Biochemist: The target is a DUF433 domain-containing protein from Enterobacterales, possibly just one domain of it: MTPINKNIGEYDFTAEKRAGIITGTISGEFPDSDASLPLLPFSGTFVAPSVEEAINDITRQFPDIEPAIIDLLRDEMLRAGY

The starting design is a 72-residue minibinder: NEEEEDEDNFILPVRFQYAIKDKNGKIIQEATFEYEIDVYGNTTDEVLEEYRASQKEAKEKAKEIKKELLSQ

The two are predicted to dock like this:
């Protein structure tokens, strides 16, 4: 399976699938829709057994990520054969 | 290392980075947390459990740093 390392929108996205586990990172300037929240994540590793679970993890880490970006991330992983 | 070709036997690097905000929402510090998860000899569920524990720990540590910065 092909590793992914590319920009998707304004985000840096990496992924690979090894031994049945999808791992990767997403980094960038995510929306900060609630200034009262104590933390703004700007980079995170995701680890998941499937594309669906990887997307769930990314959405959980970055709840304000644009839905169109989520669709593109999913499509990239599916196209790579994950 | 001649044994590094084992696809099921590797170390998973894990990293989380947070911007820490003050009471006005201004970013006052950045924090990076790094972990390593050994996949060798562990099931997928065990790996995921350790990963989720690392994720929770990083978030809690970032909140503790904020508390310390604001408790002049």
């Amino acid at each position: 399976m092909t590793p992914i390392n590319k920009n998707i929108g304004e985000y840096d996205f990496t992924a690979e699938k090894r031994a049945g586990i999808i791992t990767g990172t997403i980094s960038g300037e995510f929306p900060d829709s609630d200034a009262s929240l104590p933390l703004l994540p700007f980079s995170g590793t995701f680890v998941a057994p499937s594309v669906e679970e990887a997307i769930n993890d990314i959405t959980r880490q970055f709840p304000d990520i644009e839905p169109a970006i989520i669709d593109l991330l999913r499509d990239e992983m599916l196209r790579a054969g994950y | 290392n001649e044994e590094e070709e084992d696809e099921d036997n590797f170390i998973l690097p894990v990293r989380f980075q947070y911007a820490i905000k003050d009471k006005n929402g201004k970013i006052i510090q950045e924090a990076t947390f790094e972990y390593e998860i050994d996949v060798y000899g562990n099931t997928t569920d065990e790996v995921l459990e350790e990963y989720r524990a690392s994720q929770k720990e990083a978030k809690e540590k970032a909140k503790e740093i904020k508390k310390e910065l604001l408790s002049q």

Where do they meet?

Structural biologist: The binder's first strand pairs with the target strand running from Leu40 to Thr45. Its second helix lies across target Leu39, Val47 and Asp57, and target loops flank the site. Every structure here, and every rise, fall or tie in binding, is computed rather than measured. Each round mutates the parent sequence, the best binder so far, and the contact partners we name belong to the target.

Biochemist: Round 1 makes Tyr18Asp and Tyr51Ile. Tyr18 rests on target Leu39 and Pro41. Tyr51 lies against Phe46, Val47 and Asp57, and hydrogen-bonds to Asp57, Gln61 and the Thr45 backbone. A gain or a loss for binding?

Structural biologist: A large predicted loss, with no reliable binding mode. Two aromatic rings go at once, and aspartate probably suits a nonpolar patch poorly.

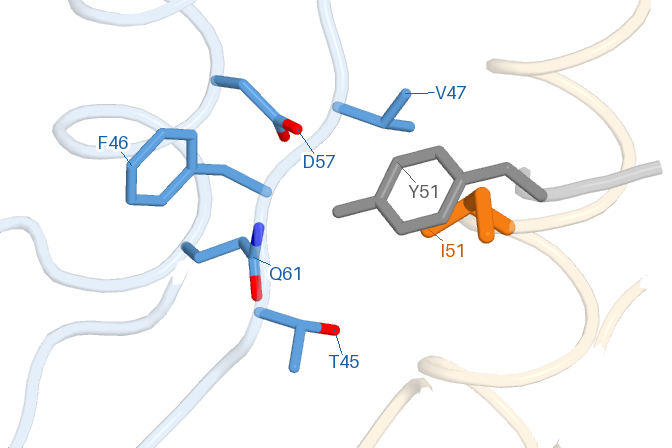
Tyr51Ile near target Phe46, Val47 and Asp57, with the old side chain gray, the new one orange and target residues blue. Throughout, dashed lines are the polar contacts of just the one model drawn; only those that persist from model to model count as bonds in the text.

Biochemist: Round 2 pairs Gln17Tyr with Thr44Phe. Gln17 makes backbone bonds and packing contacts with target Phe42 and Ser43, plus a side-chain bond to Ser43. Thr44 grazes Ile21 and Pro49. Is binding tightened or loosened?

Structural biologist: Greatly loosened in the prediction, which settles on no clear complex. Either ring might crowd the interface.

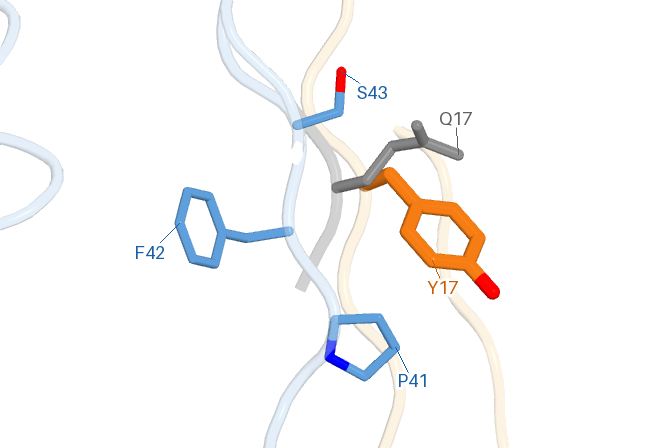
Gln17Tyr beside target Pro41, Phe42 and Ser43.

Biochemist: Round 3 combines Asp6Glu, Phe10Trp, Tyr18Asp and Ala19Leu. Asp6 brushes target Arg18, Phe10 covers Arg18 and Ala19, Tyr18 meets Leu39 and Pro41, and binder Ala19 pairs with Leu40. Does the binder stick better?

Structural biologist: No, predicted binding is far worse, and the placement is uncertain. Tyr18Asp recurs, making it a suspect, though it never appears alone.

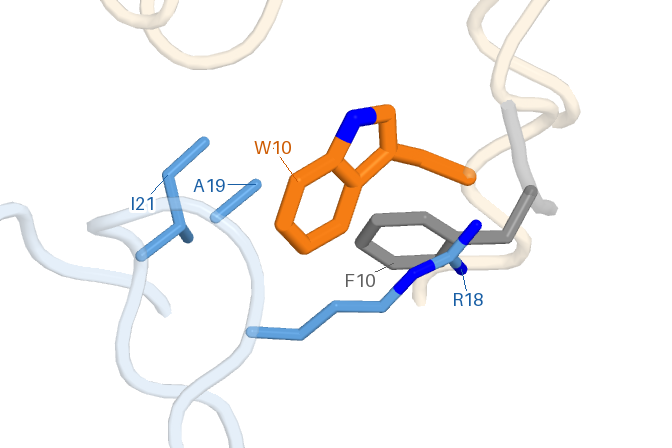
Phe10Trp near target Arg18, Ala19 and Ile21.

Biochemist: Round 4 is Lys59Gln, at a helix position that skims target Leu39. Gain or loss?

Structural biologist: Neither, as modelled, so the parent stays. Glutamine skims Leu39 too, and the charge seems dispensable.

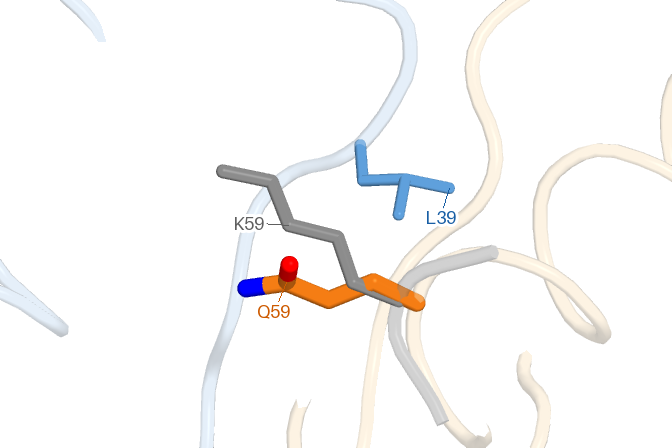
Lys59Gln beside target Leu39.

Biochemist: Round 5 brings Leu12Arg, Ile20Val, Leu48Val and Ala62Gly. Leu12 sits on target Thr23 and Val47, Ile20 grazes Pro38 and Leu39, Leu48 covers Val47 through Pro49, and Ala62 touches Leu39. Tighter or looser?

Structural biologist: Much looser, by the look of the prediction, with no trustworthy docking. Arginine puts charge into a largely nonpolar contact and glycine can destabilize a helix, so either could contribute.

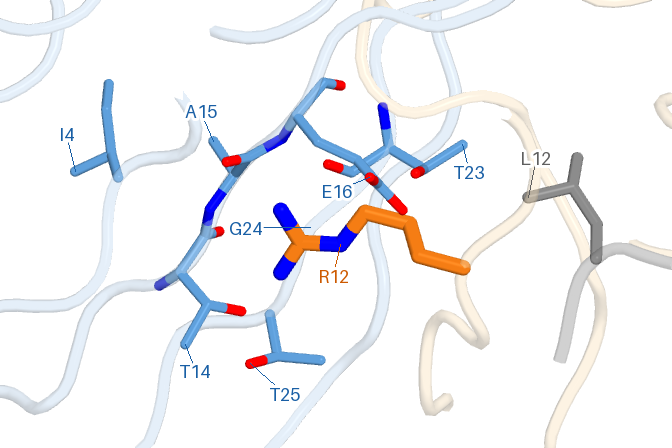
Leu12Arg, overlaid on the parent's pose, near target Thr23, Gly24 and Thr25.

Biochemist: Round 6 has Asn9Asp, Tyr40Phe, Thr44Ile and Lys63Glu. Asn9 and Tyr40 have no steady partners, Thr44 grazes target Ile21 and Pro49, and Lys63 leans on Leu39. Does binding improve?

Structural biologist: No, computed binding stays roughly level, and the parent is kept. Ile44 packs against Ile21, Asp9 brushes Arg18, and Glu63 still leans on Leu39, suggesting that this contact needs no positive charge.

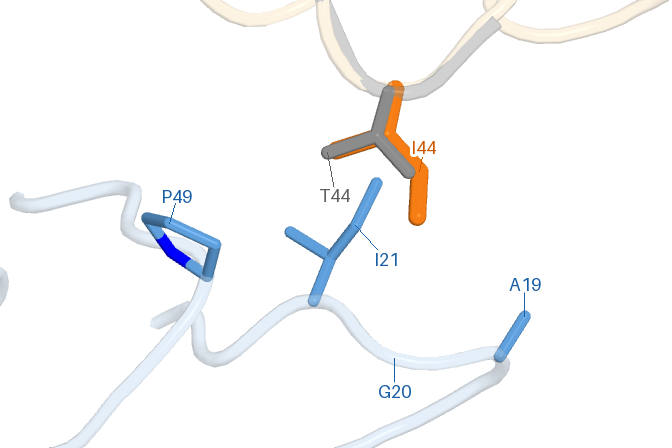
Thr44Ile near target Ile21 and Pro49.

Biochemist: Round 7 makes Arg15Tyr, Ile20Met, Tyr51Leu and Ala62Trp. Arg15 bonds through its backbone to target Thr45, Ile20 grazes Pro38 and Leu39, Tyr51 spans Phe46, Val47 and Asp57, and Ala62 touches Leu39. Gain or loss?

Structural biologist: A heavy predicted loss, without a convincing complex. Position 51 again loses its ring, and tryptophan may not fit where alanine does.

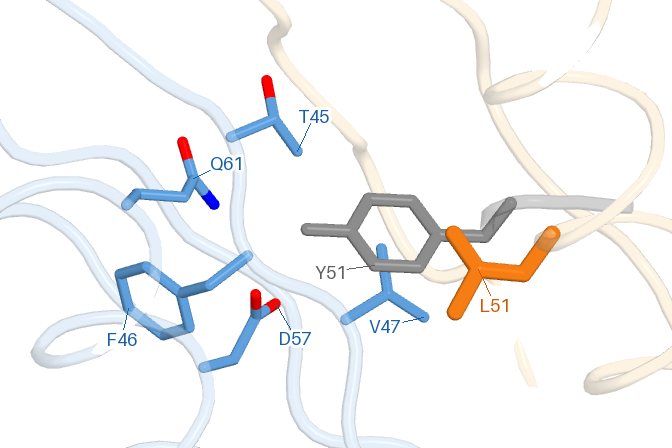
Tyr51Leu, overlaid on the parent's pose, near target Phe46, Val47 and Asp57.

Biochemist: Round 8 joins Gln17Val, at target Phe42 and Ser43, with Leu48Val, over Val47 through Pro49. Tightened or loosened?

Structural biologist: Loosened, the model suggests. Val17 preserves the strand pairing but lacks the side-chain bond to Ser43, and the shorter Val48 reaches only Ala48. Either change could be responsible.

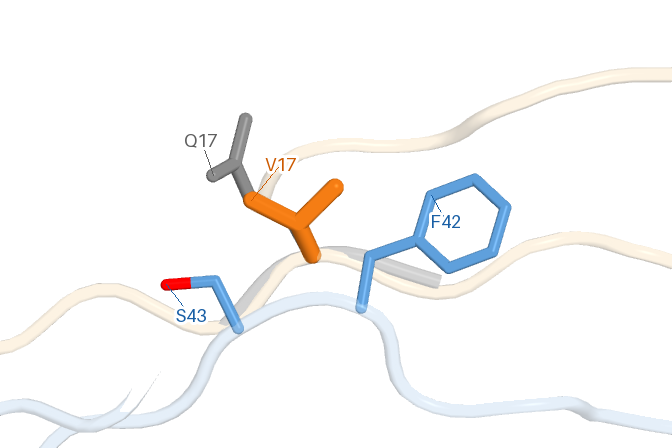
Gln17Val beside target Phe42 and Ser43.

Biochemist: Round 9 is Pro13His with Lys21Leu. Pro13 brushes target Thr45. Lys21 forms a salt bridge with Asp32, bonds to the backbones of Asp34, Ala35 and Leu37, and pairs with Pro38. Does it stick better?

Structural biologist: No, predicted binding is worse. His13 still only brushes Thr45, while Leu21 lies against Pro38 and Leu40 with none of those polar bonds. This acidic loop probably favors lysine's charged tip.

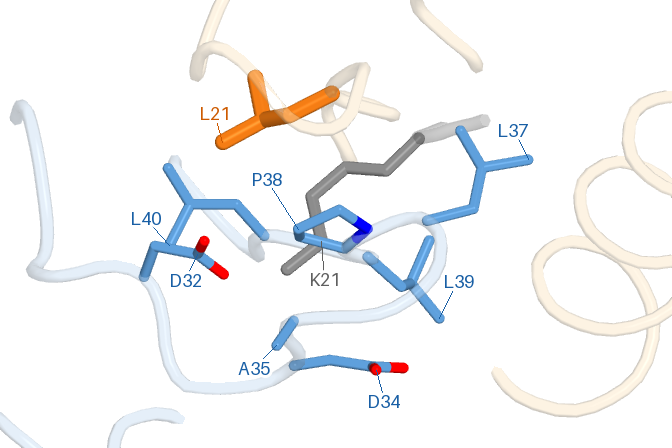
Lys21Leu at the target loop containing Asp32, Asp34 and Leu37.

Biochemist: Round 10 makes Thr44Val, near target Ile21 and Pro49, and Tyr51Phe, at the ring that bonds to Thr45, Asp57 and Gln61. Gain or loss?

Structural biologist: A predicted gain, and this becomes the parent sequence. Val44 packs on Ile21. Phe51 gives up the hydrogen bonds but rests against Thr45, Phe46, Val47 and Asp57. Each mutation removes a hydroxyl, which may ease burial, though I can't divide the credit.

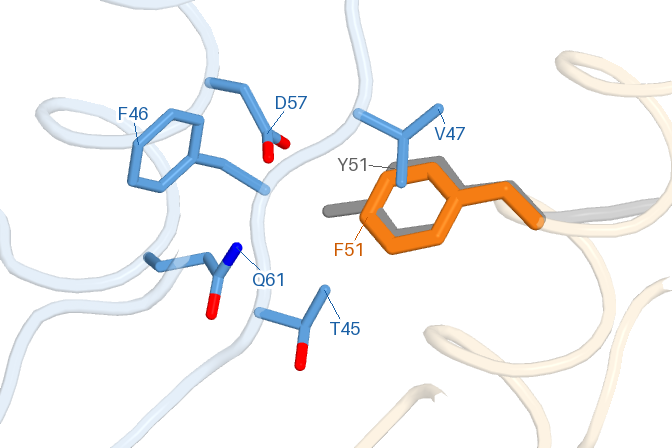
Tyr51Phe among target Thr45, Phe46, Val47, Asp57 and Gln61.

Biochemist: Round 11 combines Phe10Trp, Gln17Trp, Gly25Leu and Gln55Lys. In this parent, Phe10 touches target Arg18, Gln17 pairs with Phe42 and Ser43 without its side-chain bond, Gly25 grazes Ala35, and Gln55 hydrogen-bonds to Asp57. Tighter or looser?

Structural biologist: Far looser in the prediction, although Trp10 adds target Ala19, Trp17 stays paired and Lys55 forms a salt bridge with Asp57. Binder Lys21 loses three bonds to the loop backbone, perhaps because replacing Gly25 distorts the binder's nearby turn.

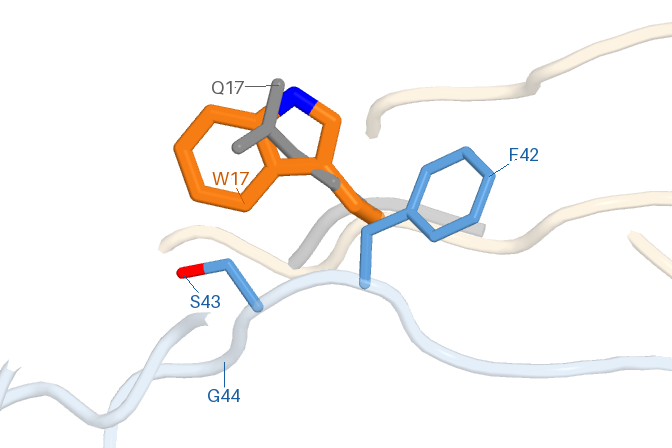
Gln17Trp beside target Phe42, Ser43 and Gly44.

Biochemist: Round 12 has Lys21Arg, Glu30Lys, Leu48Met and Ala62Ile. Lys21 holds the target's Asp32 loop, Glu30 touches Phe42, Leu48 covers Val47 through Pro49, and Ala62 meets Leu39. Is binding any better?

Structural biologist: No, it is computed to be much worse. Arg21 retains the salt bridge and the other three keep their partners, so the contacts don't explain the drop.

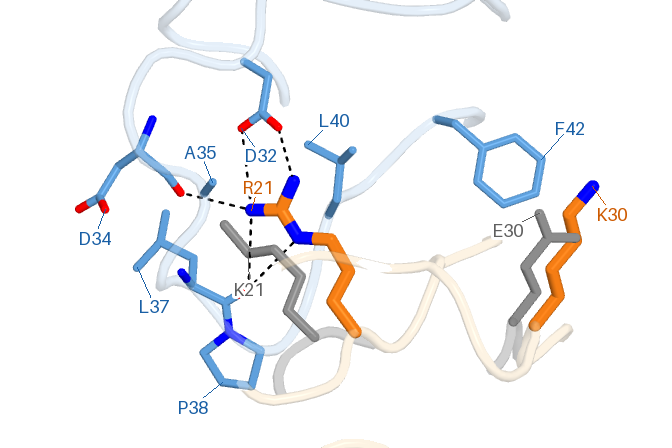
Lys21Arg and Glu30Lys near target Asp32, Leu37 and Phe42.

Biochemist: Round 13 pairs Gln17Arg, at target Phe42 and Ser43, with Lys63Pro, against Leu39. Gain or loss?

Structural biologist: A large modelled loss. Both keep their partners, but binder Lys66 leaves Pro38 and binder Ala19 stops packing on Leu40. Proline may disrupt the helix, although arginine could share the blame.

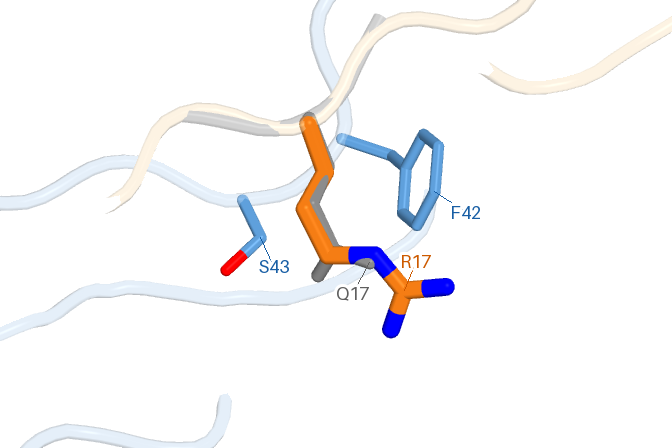
Gln17Arg beside target Phe42 and Ser43.

Biochemist: Round 14 is Leu48Val alone, over target Val47 through Pro49. Tightened or loosened?

Structural biologist: Seemingly neither in the prediction, so the parent stands. Val48 touches only Ala48, while binder Val44 picks up Pro49 and Arg52 bridges to Glu53. That points toward Gln17Val as the problem in round 8, though the parent differs.

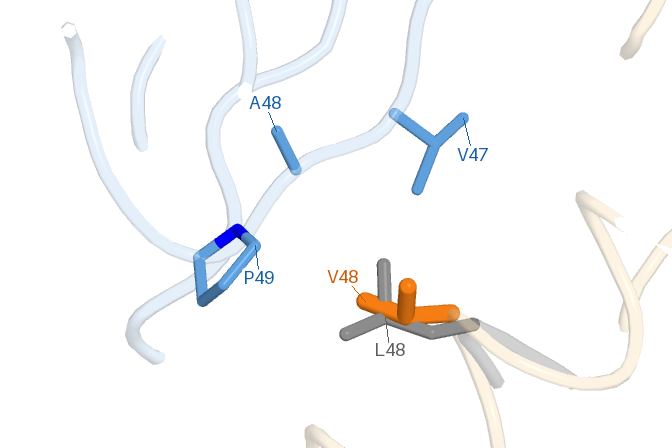
Leu48Val near target Val47, Ala48 and Pro49.

Biochemist: Round 15 makes Leu12His, Phe16Gln, Lys21Val and Glu30Leu. Leu12 sits on target Thr23 and Val47, Phe16 on Gln61, Lys21 in the Asp32 loop and Glu30 on Phe42. Does it stick better?

Structural biologist: No, predicted binding is far worse, with no dependable arrangement. Two nonpolar side chains turn polar and valine cannot form the salt bridge, any of which might hurt.

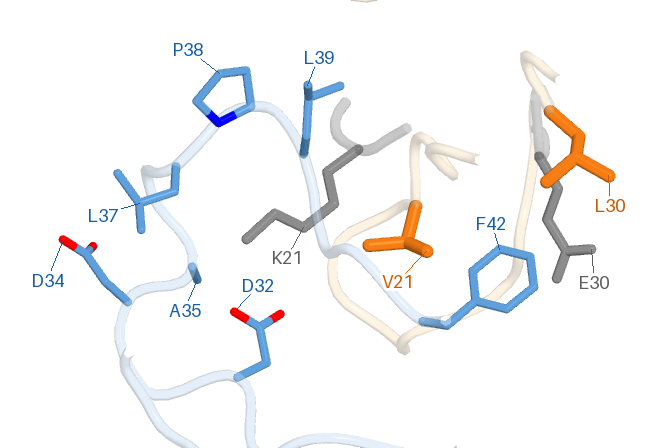
Lys21Val and Glu30Leu, overlaid on the parent's pose, near target Asp32, Leu37 and Phe42.

Biochemist: Round 16 is Lys66Arg, where the helix rests on target Pro38. Gain or loss?

Structural biologist: A computed gain, so Arg66 joins the parent sequence. Its partner is still Pro38. The flat guanidinium group may cover the proline ring better, but no new contact accounts for it.

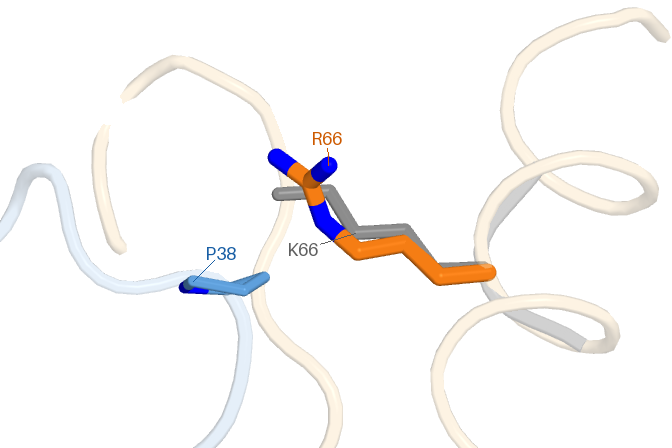
Lys66Arg beside target Pro38.

Biochemist: Round 17 combines Lys21Gly, in the target's Asp32 loop, with Phe51Tyr, against Thr45 through Val47 and Asp57. Tighter or looser?

Structural biologist: Much looser, as modelled. Tyr51 recovers its hydrogen bonds, but Gly21 keeps only the backbone pairing with Pro38. Since tyrosine is tolerated in the starting design, the missing lysine is the likelier main cause.

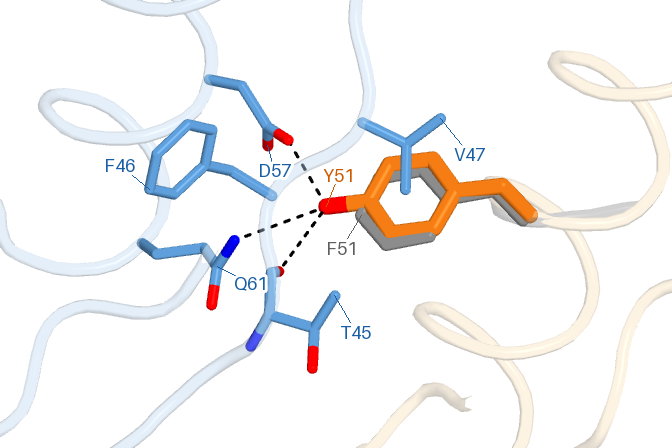
Phe51Tyr among target Thr45, Phe46, Val47, Asp57 and Gln61.

Biochemist: Round 18 brings Phe10Tyr, Leu12Ile, Ile20Leu and Ser54Phe. Phe10 touches target Arg18, Leu12 meets Thr23 and Val47, Ile20 grazes Pro38 and Leu39, and Ser54 has no steady partner. Does binding improve?

Structural biologist: Yes, predicted binding improves, and all four enter the parent sequence. Tyr10 covers target Arg18 and Ala19, Ile12 keeps only Thr23, Leu20 still just grazes, and Phe54 makes no lasting target contact. Better packing within the binder is possible, but no single mutation can be credited.

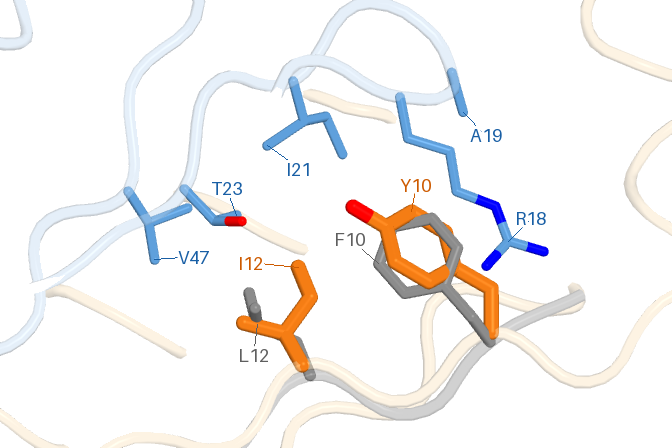
Phe10Tyr and Leu12Ile near target Arg18, Ala19, Thr23 and Val47.

Biochemist: Round 19 is Leu48Ile, over target Val47 through Pro49. Gain or loss?

Structural biologist: Neither, by the prediction, and leucine stays. Isoleucine covers the same three residues, so this patch seems tolerant of branched nonpolar side chains.

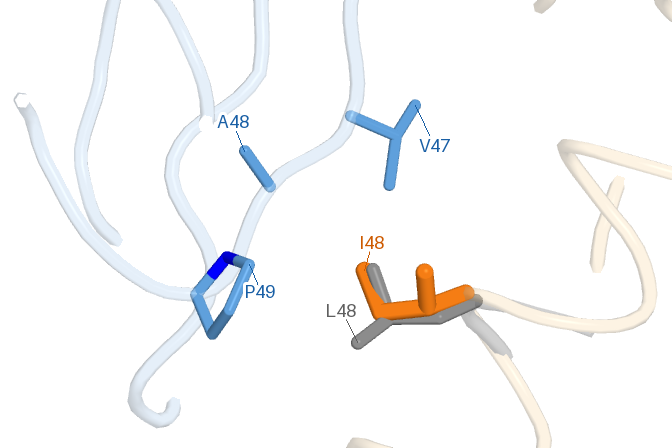
Leu48Ile near target Val47, Ala48 and Pro49.

Biochemist: Which design comes out best?

Structural biologist: The one from round 18: NEEEEDEDNYIIPVRFQYALKDKNGKIIQEATFEYEIDVYGNTVDEVLEEFRAFQKEAKEKAKEIRKELLSQ

It carries Phe10Tyr, Leu12Ile, Ile20Leu, Thr44Val, Tyr51Phe, Ser54Phe and Lys66Arg. Its interface is modelled with confidence, and its predicted binding is far better than the starting design's.

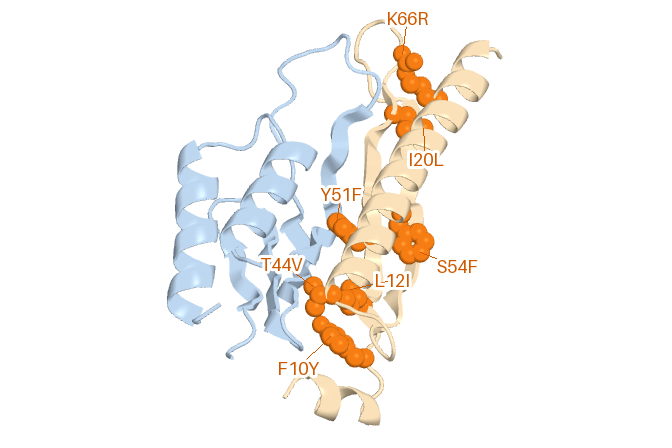
The final complex, with the target pale blue, the binder pale orange and the changed side chains as orange spheres.

Biochemist: So what does this target want from a binder?

Structural biologist: The predictions favor a strand paired to the target through binder positions 15, 17, 19 and 21, with Lys21 reaching Asp32 and the surrounding loop backbone. They favor aromatic rings at binder 10, 18 and 51, over target Arg18, Leu39 and Phe46 respectively. Branched nonpolar residues suit binder 12, 44 and 48, against target Thr23, Ile21 and Ala48, and arginine at 66 suits target Pro38.

They argue against replacing binder Lys21 or Gln17, putting aspartate at 18, making 12 polar, dropping the ring at 51, or placing proline, glycine or bulky residues where the helix meets target Leu39. Those warnings all come from combined mutations, so each is tentative.